Client: What is the starting design, and how does it sit on its target?

Consultant: It is a nanobody against an HPt domain-containing protein from Flavobacteriales. Both the structures and the binding outcomes here come from computation, not measurement.

Client: These are the sequences, each numbered consecutively with no antibody scheme.

Target: MEKLYTRKNLEVIANGDDSFVKLMLETFYSSCRKAMEEVKEALVSEDFETIGKIAHKIKPSVDTVAPALSESVRKVEAIPDNNDVELVQLFVESLSATLDQLQTDLG

Nanobody: QVQLQESGGGLVQPGGSLRLSCAASGFISSITRFRWYRQAPGEEREFVAFIDSFLSITNYADSVKGRFTISRDNGKNTLYLQMNSLKPEDTAVYFCVAKDSKSRASWGQGTQVTVSS

Predicted starting complex, target first:
Amino acid sequence: MEKLYTRKNLEVIANGDDSFVKLMLETFYSSCRKAMEEVKEALVSEDFETIGKIAHKIKPSVDTVAPALSESVRKVEAIPDNNDVELVQLFVESLSATLDQLQTDLG
Amino acid sequence: QVQLQESGGGLVQPGGSLRLSCAASGFISSITRFRWYRQAPGEEREFVAFIDSFLSITNYADSVKGRFTISRDNGKNTLYLQMNSLKPEDTAVYFCVAKDSKSRASWGQGTQVTVSS
């Protein structure tokens, strides 16, 4: 199974401290799970402004841990300009898959 | 274009059950988000239930949580609302709504549900 996230950028930030990398991955996991729940609630209410703000907030951590999603998170950040909900649906599906894999790896 | 037709409404006693159907013409595969709304006489239209069949999520108004279930039949163009433990407060016209990827809504004409002794 292809890895959907990377430790490489965190290893540089942590200067080789593996326990700090793990802490940062756990933080990424919990904040992105919370963000996904908020996005799902905003999809129900069609609050595209909030969806864009959530994407903006998590964008740096997505760039760092799951760079394959860097383009997708930017499309979602721009969602108030076009209301293309399919972009949000695809991002949530992809980030969920990433978080599922990370959860399995973290134990 | 999606056309929606509700059915399954009627008169039922408190504590009873009804299953509403919403038949979609044309495109079940291009439409992933559906809602049920209801409107009681003299009241504003209120949200009842939501399904996103792509993300496999559902959401309910607090007033119906645990009693109502929204679902979509696999491979069919039909949305359902199973309504259990019905109360007089559930009396309303129920509408199904489909949203396309650009959030453009298609509404059904509504089906009456009356919960009375």

Consultant: The nanobody spans two helical stretches of the target. On one, its Phe50 and Asn59 rest against Val44, Ile57 meets Lys40, and Arg35 hydrogen-bonds to the backbone of Leu43 and Val44. On the other, its Thr32 and Asp52 hydrogen-bond to Gln89, Phe54 and Leu55 cover the surrounding surface, and Ser101 bonds backbone to backbone with Val85. Its Arg33 and Lys99 form salt bridges with Glu46 in a target loop.

Client: What does Phe54Thr/Leu55Val do in CDR2?

Consultant: It is predicted to be damaging. Phe54 lies against the target's Gln89, Leu90 and Glu93, and Leu55 against Gln89 and Val92. The variant has no reliable pose, perhaps because shorter side chains cannot reach this helix.

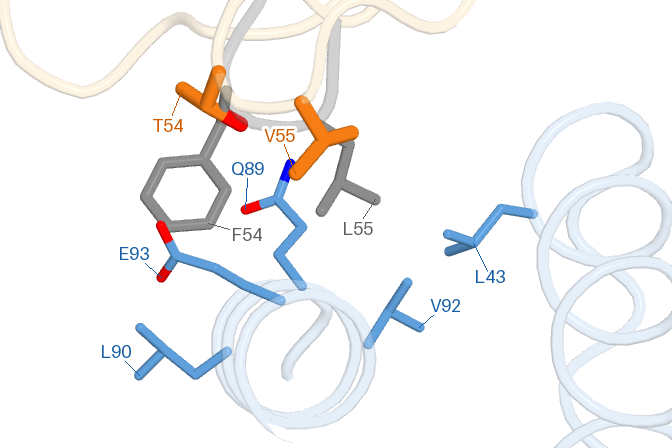
Phe54Thr/Leu55Val overlaid on the earlier pose near target Gln89, Leu90, Val92 and Glu93, with old side chains gray, new ones orange and target residues blue. Here and below, any dashes link polar atoms that lie close in one sampled model; the text counts only contacts that most of the models share.

Client: And Phe54Arg/Asn59Tyr?

Consultant: The modelled interaction gets stronger, and this variant becomes the incumbent. Arg54 gives up the target's Leu90 but keeps Gln89 and forms salt bridges with Glu86 and Glu93. Tyr59 touches Val44, as asparagine does. Charge pairing is a plausible reason, though neither edit is isolated.

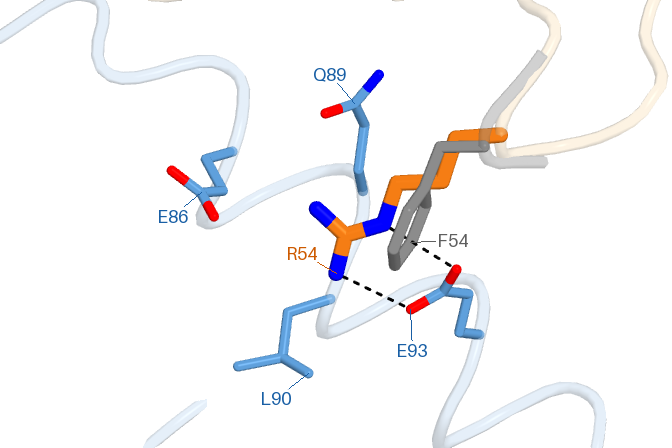
Phe54Arg beside target Glu86, Gln89, Leu90 and Glu93.

Client: What about Ile31Thr, in CDR1?

Consultant: It is predicted to be severely damaging. The binder's Ile31 has no lasting target contact, yet replacing it leaves the docking uncertain. The contacts do not explain this.

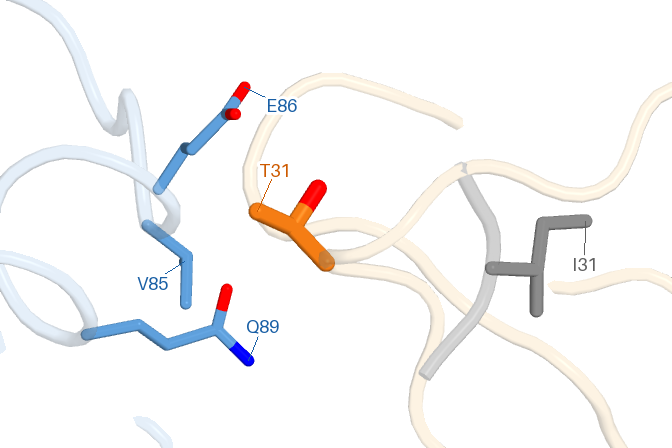
Ile31Thr overlaid on the earlier pose near target Val85, Glu86 and Gln89.

Client: And as part of Ile31Thr/Tyr59Asn/Ser101His?

Consultant: The modelled interaction gets weaker. Thr31 now touches the target's Glu86 and makes a backbone hydrogen bond to Gln89, while Thr32 loses its bond there. Asn59 stays on Val44. His101 leans on Asp84 and Val85 but lacks serine's backbone bond to Val85, a possible cost.

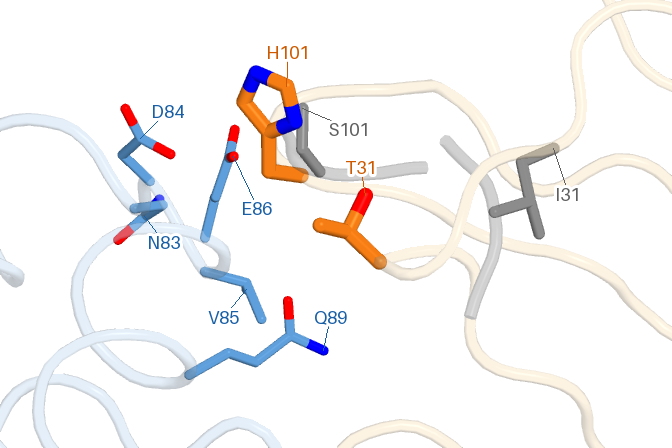
Ile31Thr and Ser101His beside target Asp84, Val85, Glu86 and Gln89.

Client: How does Arg54Leu fare?

Consultant: The prediction is heavily damaging, with no dependable pose. Leucine cannot form arginine's salt bridges to the target's Glu86 and Glu93, which may matter in this particular background.

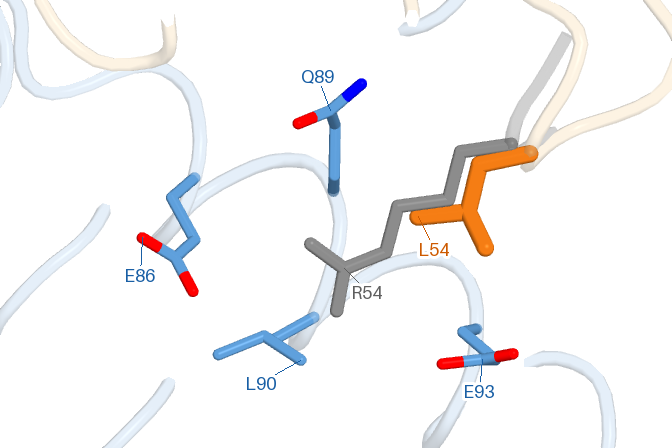
Arg54Leu beside target Glu86, Gln89, Leu90 and Glu93.

Client: What happens with Arg35Glu/Ser103Pro?

Consultant: The modelled interaction gets much weaker, and the placement is unresolved. In the incumbent, Arg35 bonds to the target's Val44 backbone and touches Glu46, while Ser103 hydrogen-bonds to Glu46. Glutamate could repel that acid, and proline has no hydroxyl to offer it.

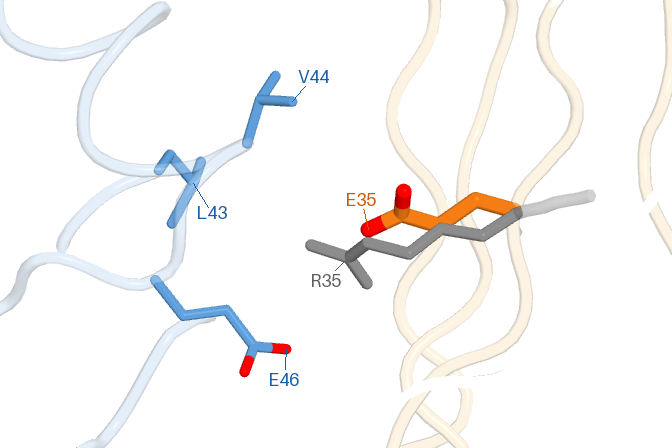
Arg35Glu beside target Leu43, Val44 and Glu46.

Client: And Arg54Leu/Ser101His?

Consultant: This pair is predicted to be very damaging, with no trustworthy pose. It removes Arg54's salt bridges and alters the residue bonded to the target's Val85. Histidine evidently does not rescue leucine here.

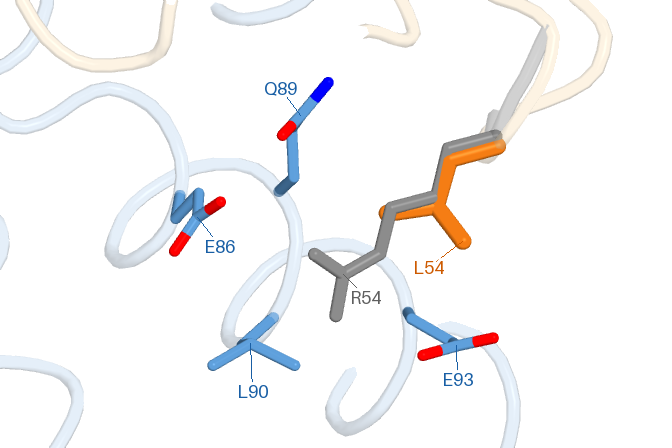
Arg54Leu with target Glu86, Gln89, Leu90 and Glu93.

Client: What of Ile31Thr/Lys99Arg/Ser101His?

Consultant: The modelled interaction weakens sharply, and no clear pose emerges. The CDR3 edits affect residues holding the target's Glu46 and Val85, but Ile31Thr alone already unsettles this incumbent, so they need not be responsible.

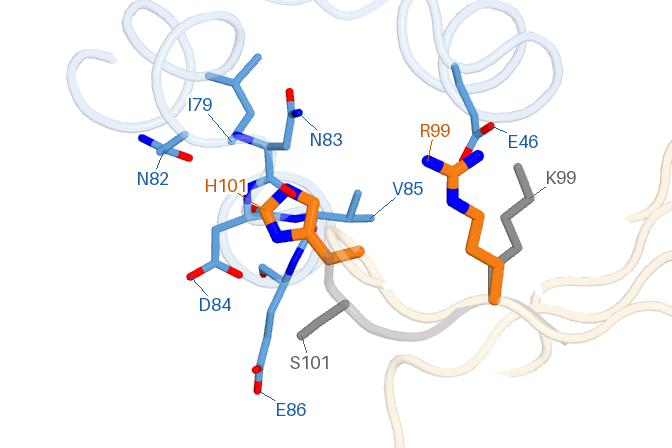
Lys99Arg and Ser101His overlaid on the earlier pose near target Glu46, Asp84 and Val85.

Client: And Ile31Thr/Arg54Leu/Tyr59Asn?

Consultant: It is predicted to be advantageous and becomes the incumbent. Thr31 touches the target's Glu86 and bonds through its backbone to Gln89. Leu54 lies against Gln89 and Glu93 without salt bridges, and Asn59 keeps Val44. Thr32's bond to Gln89 and Arg35's contact with Glu46 disappear.

Ile31Thr and Arg54Leu are each predicted to be damaging alone, so context matters. Both lose the pose whenever Tyr59 is present, hinting that the smaller asparagine allows a fit that suits them.

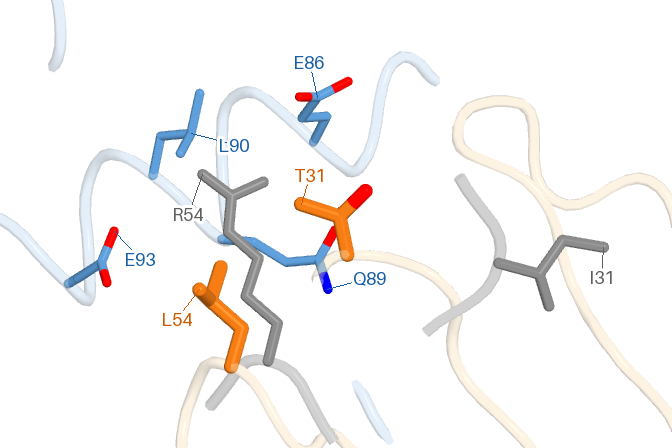
Ile31Thr and Arg54Leu beside target Glu86, Gln89, Leu90 and Glu93.

Client: What does Thr31Ser/Asp52Tyr do?

Consultant: The modelled interaction becomes far weaker, without a convincing pose. Both original residues hydrogen-bond to the target's Gln89. Serine drops a methyl group and tyrosine replaces a small acid with a bulky ring; either might disturb that arrangement.

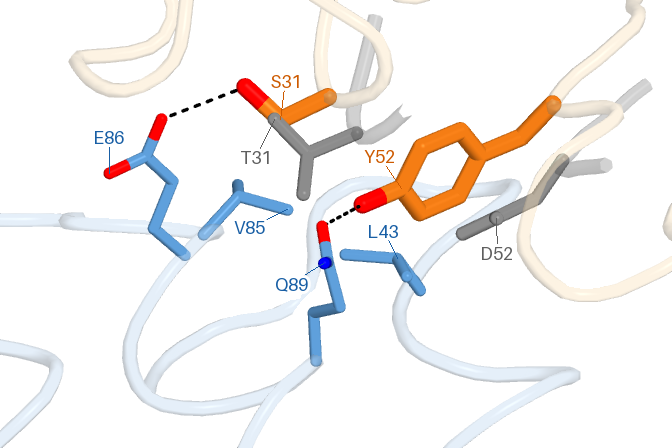
Thr31Ser/Asp52Tyr beside target Leu43, Val85, Glu86 and Gln89.

Client: And Lys99Arg alone?

Consultant: It is predicted to be tolerated, with essentially no change, so the incumbent keeps lysine. Arginine preserves the salt bridge to the target's Glu46. Arg35 regains contact with that glutamate while Arg33 loses its bridge. Either positive side chain seems to serve at 99.

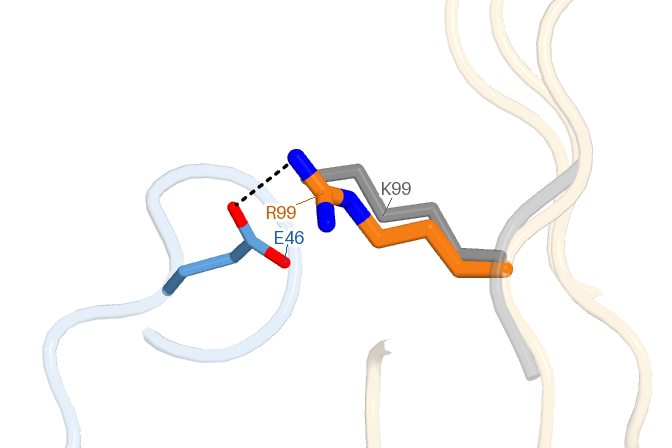
Lys99Arg beside target Glu46.

Client: How about Leu55Lys/Ile57Leu/Asn59Asp?

Consultant: These are predicted to be highly damaging, and the docking becomes unreliable. In the incumbent, Leu55 covers the target's Gln89, Val92 and Glu93, Ile57 meets Lys40, and Asn59 meets Val44. Placing charges against the valines may be costly, but the edits cannot be separated.

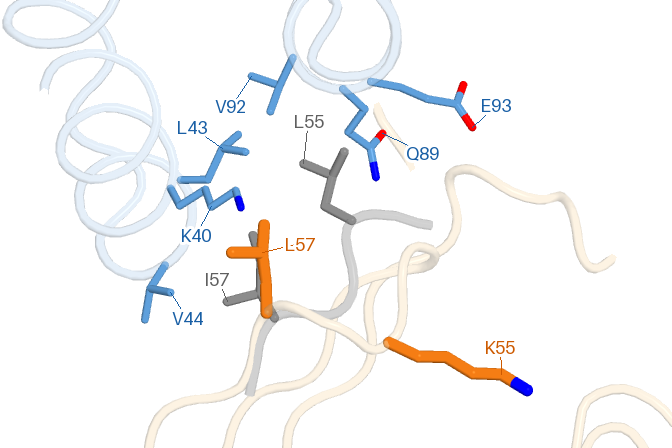
Leu55Lys and Ile57Leu overlaid on the earlier pose near target Lys40, Gln89, Val92 and Glu93.

Client: And Thr31Ile/Leu54Phe/Thr58Ile?

Consultant: The modelled interaction gets weaker. Ile31 gives up threonine's contacts with the target's Glu86 and Gln89, Phe54 touches the same residues as leucine, and position 58 has no steady contact either way. Leu55 loses Glu93, while Thr32 regains Gln89 and Arg35 regains Leu43 and Glu46. This is the starting sequence plus Thr58Ile, which suggests that Thr31 and Leu54 are useful together.

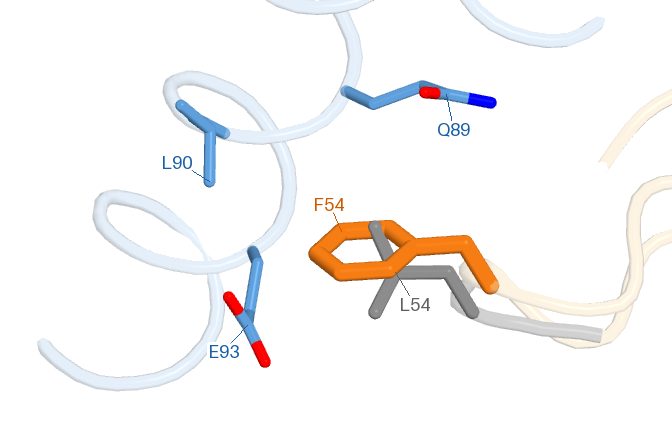
Leu54Phe beside target Gln89, Leu90 and Glu93.

Client: What comes of Leu54Arg/Leu55Thr/Lys99His?

Consultant: A severely damaging result is predicted, with no settled pose. Arginine at 54 is compatible with an earlier incumbent, so suspicion falls more on the others. Threonine offers less hydrophobic surface to the target's Val92, and mostly neutral histidine is a poor charge partner for Glu46.

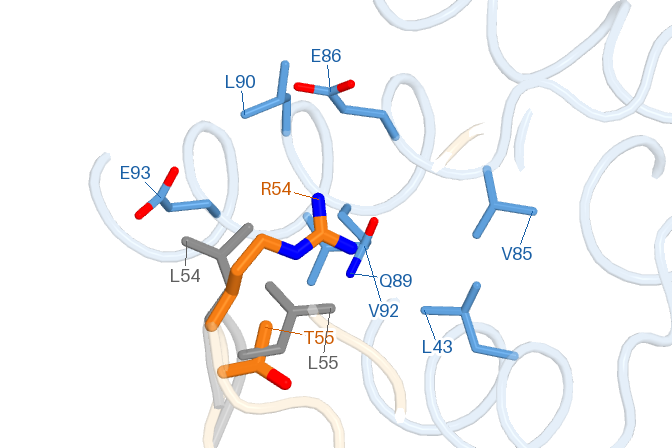
Leu54Arg and Leu55Thr overlaid on the earlier pose near target Glu86, Gln89, Val92 and Glu93.

Client: And Asp52Glu?

Consultant: The modelled interaction gets much stronger, making this the incumbent. Glutamate keeps the hydrogen bond to the target's Gln89. Leu54 gains Leu90 and Arg35 regains Glu46, although Arg33 loses its salt bridge. The extra methylene may let the bond form while neighbouring residues settle more snugly.

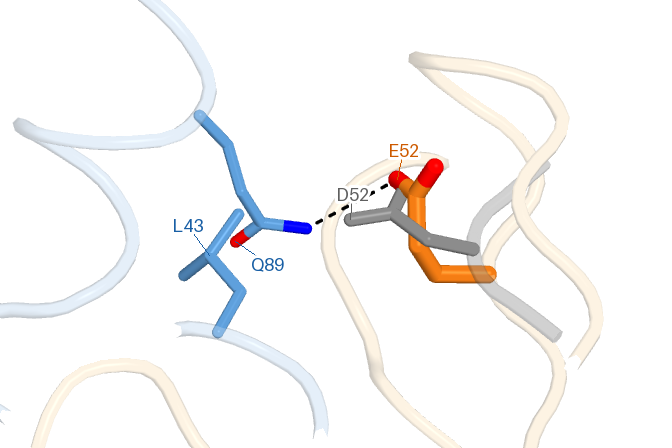
Asp52Glu beside target Leu43 and Gln89.

Client: What about Leu55Pro/Asn59Trp?

Consultant: The pair is predicted to be very damaging and cannot be placed with confidence. Proline may distort CDR2 where Leu55 covers the target's Gln89, Val92 and Glu93, and tryptophan may be too large for asparagine's place beside Val44.

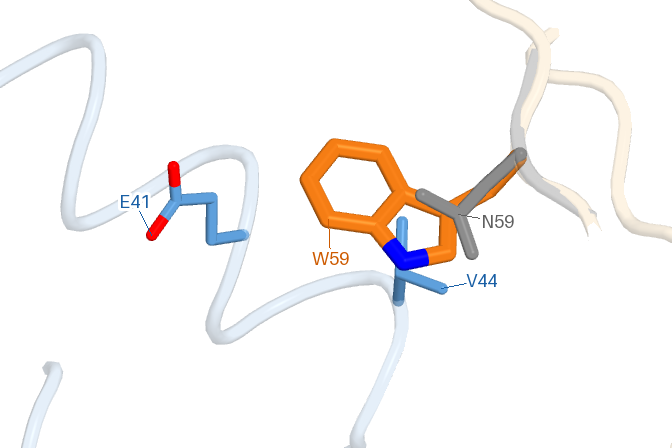
Asn59Trp overlaid on the earlier pose near target Glu41 and Val44.

Client: And Arg35Lys?

Consultant: The modelled interaction gets far weaker. Lysine forms a salt bridge with the target's Glu46 but loses arginine's hydrogen bond to the Val44 backbone. Charge alone seems insufficient; the reach and shape of the guanidinium group probably matter.

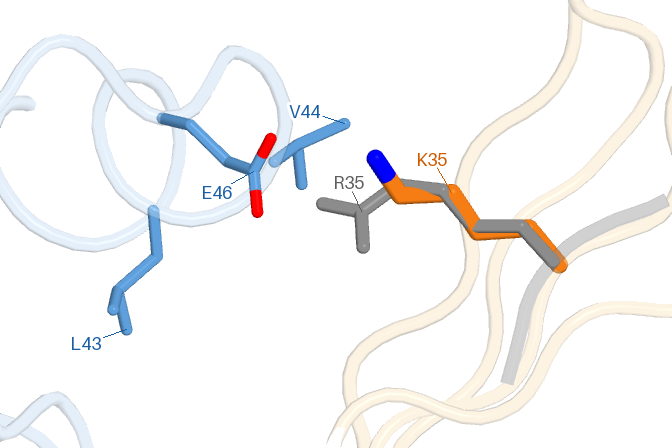
Arg35Lys beside target Leu43, Val44 and Glu46.

Client: What does Phe50Pro do?

Consultant: It is predicted to be heavily damaging, leaving no credible pose. It removes the ring resting on the target's Val44, and proline may also disrupt the nanobody's own strand.

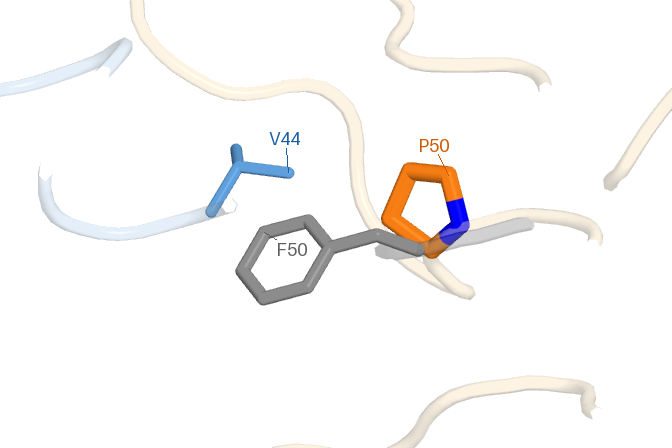
Phe50Pro overlaid on the earlier pose near target Val44.

Client: Which design is best overall?

Consultant: The incumbent carrying Ile31Thr/Asp52Glu/Phe54Leu relative to the start. Its modelled interaction is much stronger than the original's, although confidence in the interface is only moderate.

Final sequence: QVQLQESGGGLVQPGGSLRLSCAASGFISSTTRFRWYRQAPGEEREFVAFIESLLSITNYADSVKGRFTISRDNGKNTLYLQMNSLKPEDTAVYFCVAKDSKSRASWGQGTQVTVSS

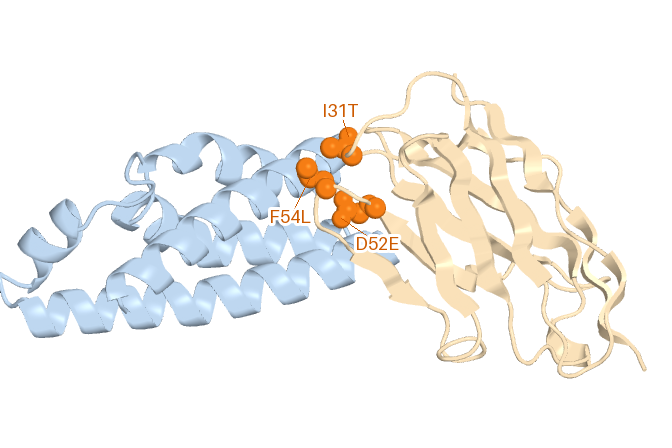
The final complex, with the target pale blue, the binder pale orange and side chains differing from the start shown as orange spheres.

Client: So what does this target want from a binder?

Consultant: The predictions favor surrounding the target's Gln89 with hydrogen bonds and hydrophobic packing. On the binder, that means glutamate rather than aspartate at 52, threonine at 31 in combination with Leu54 and Asn59, and Leu55 reaching Val92.

Along the other helix, they favor an aromatic ring at binder position 50 against Val44, Arg35 bonding to that valine's backbone, and keeping Ile57 against Lys40. The target's acidic loops suit positive partners: lysine or arginine at 99 for Glu46, and Lys102, which bridges to Asp84 in the final model. Ser101 maintains the backbone bond to Val85.

They disfavor replacing Arg35, even with lysine, and putting proline at 50. Shrinking or charging Leu55, a bulky ring at 52, tryptophan at 59 and histidine at 101 also look unpromising, though that evidence comes only from combined edits. Positions 31, 54 and 59 are best judged together, since the predicted effect of an edit there can depend on the others.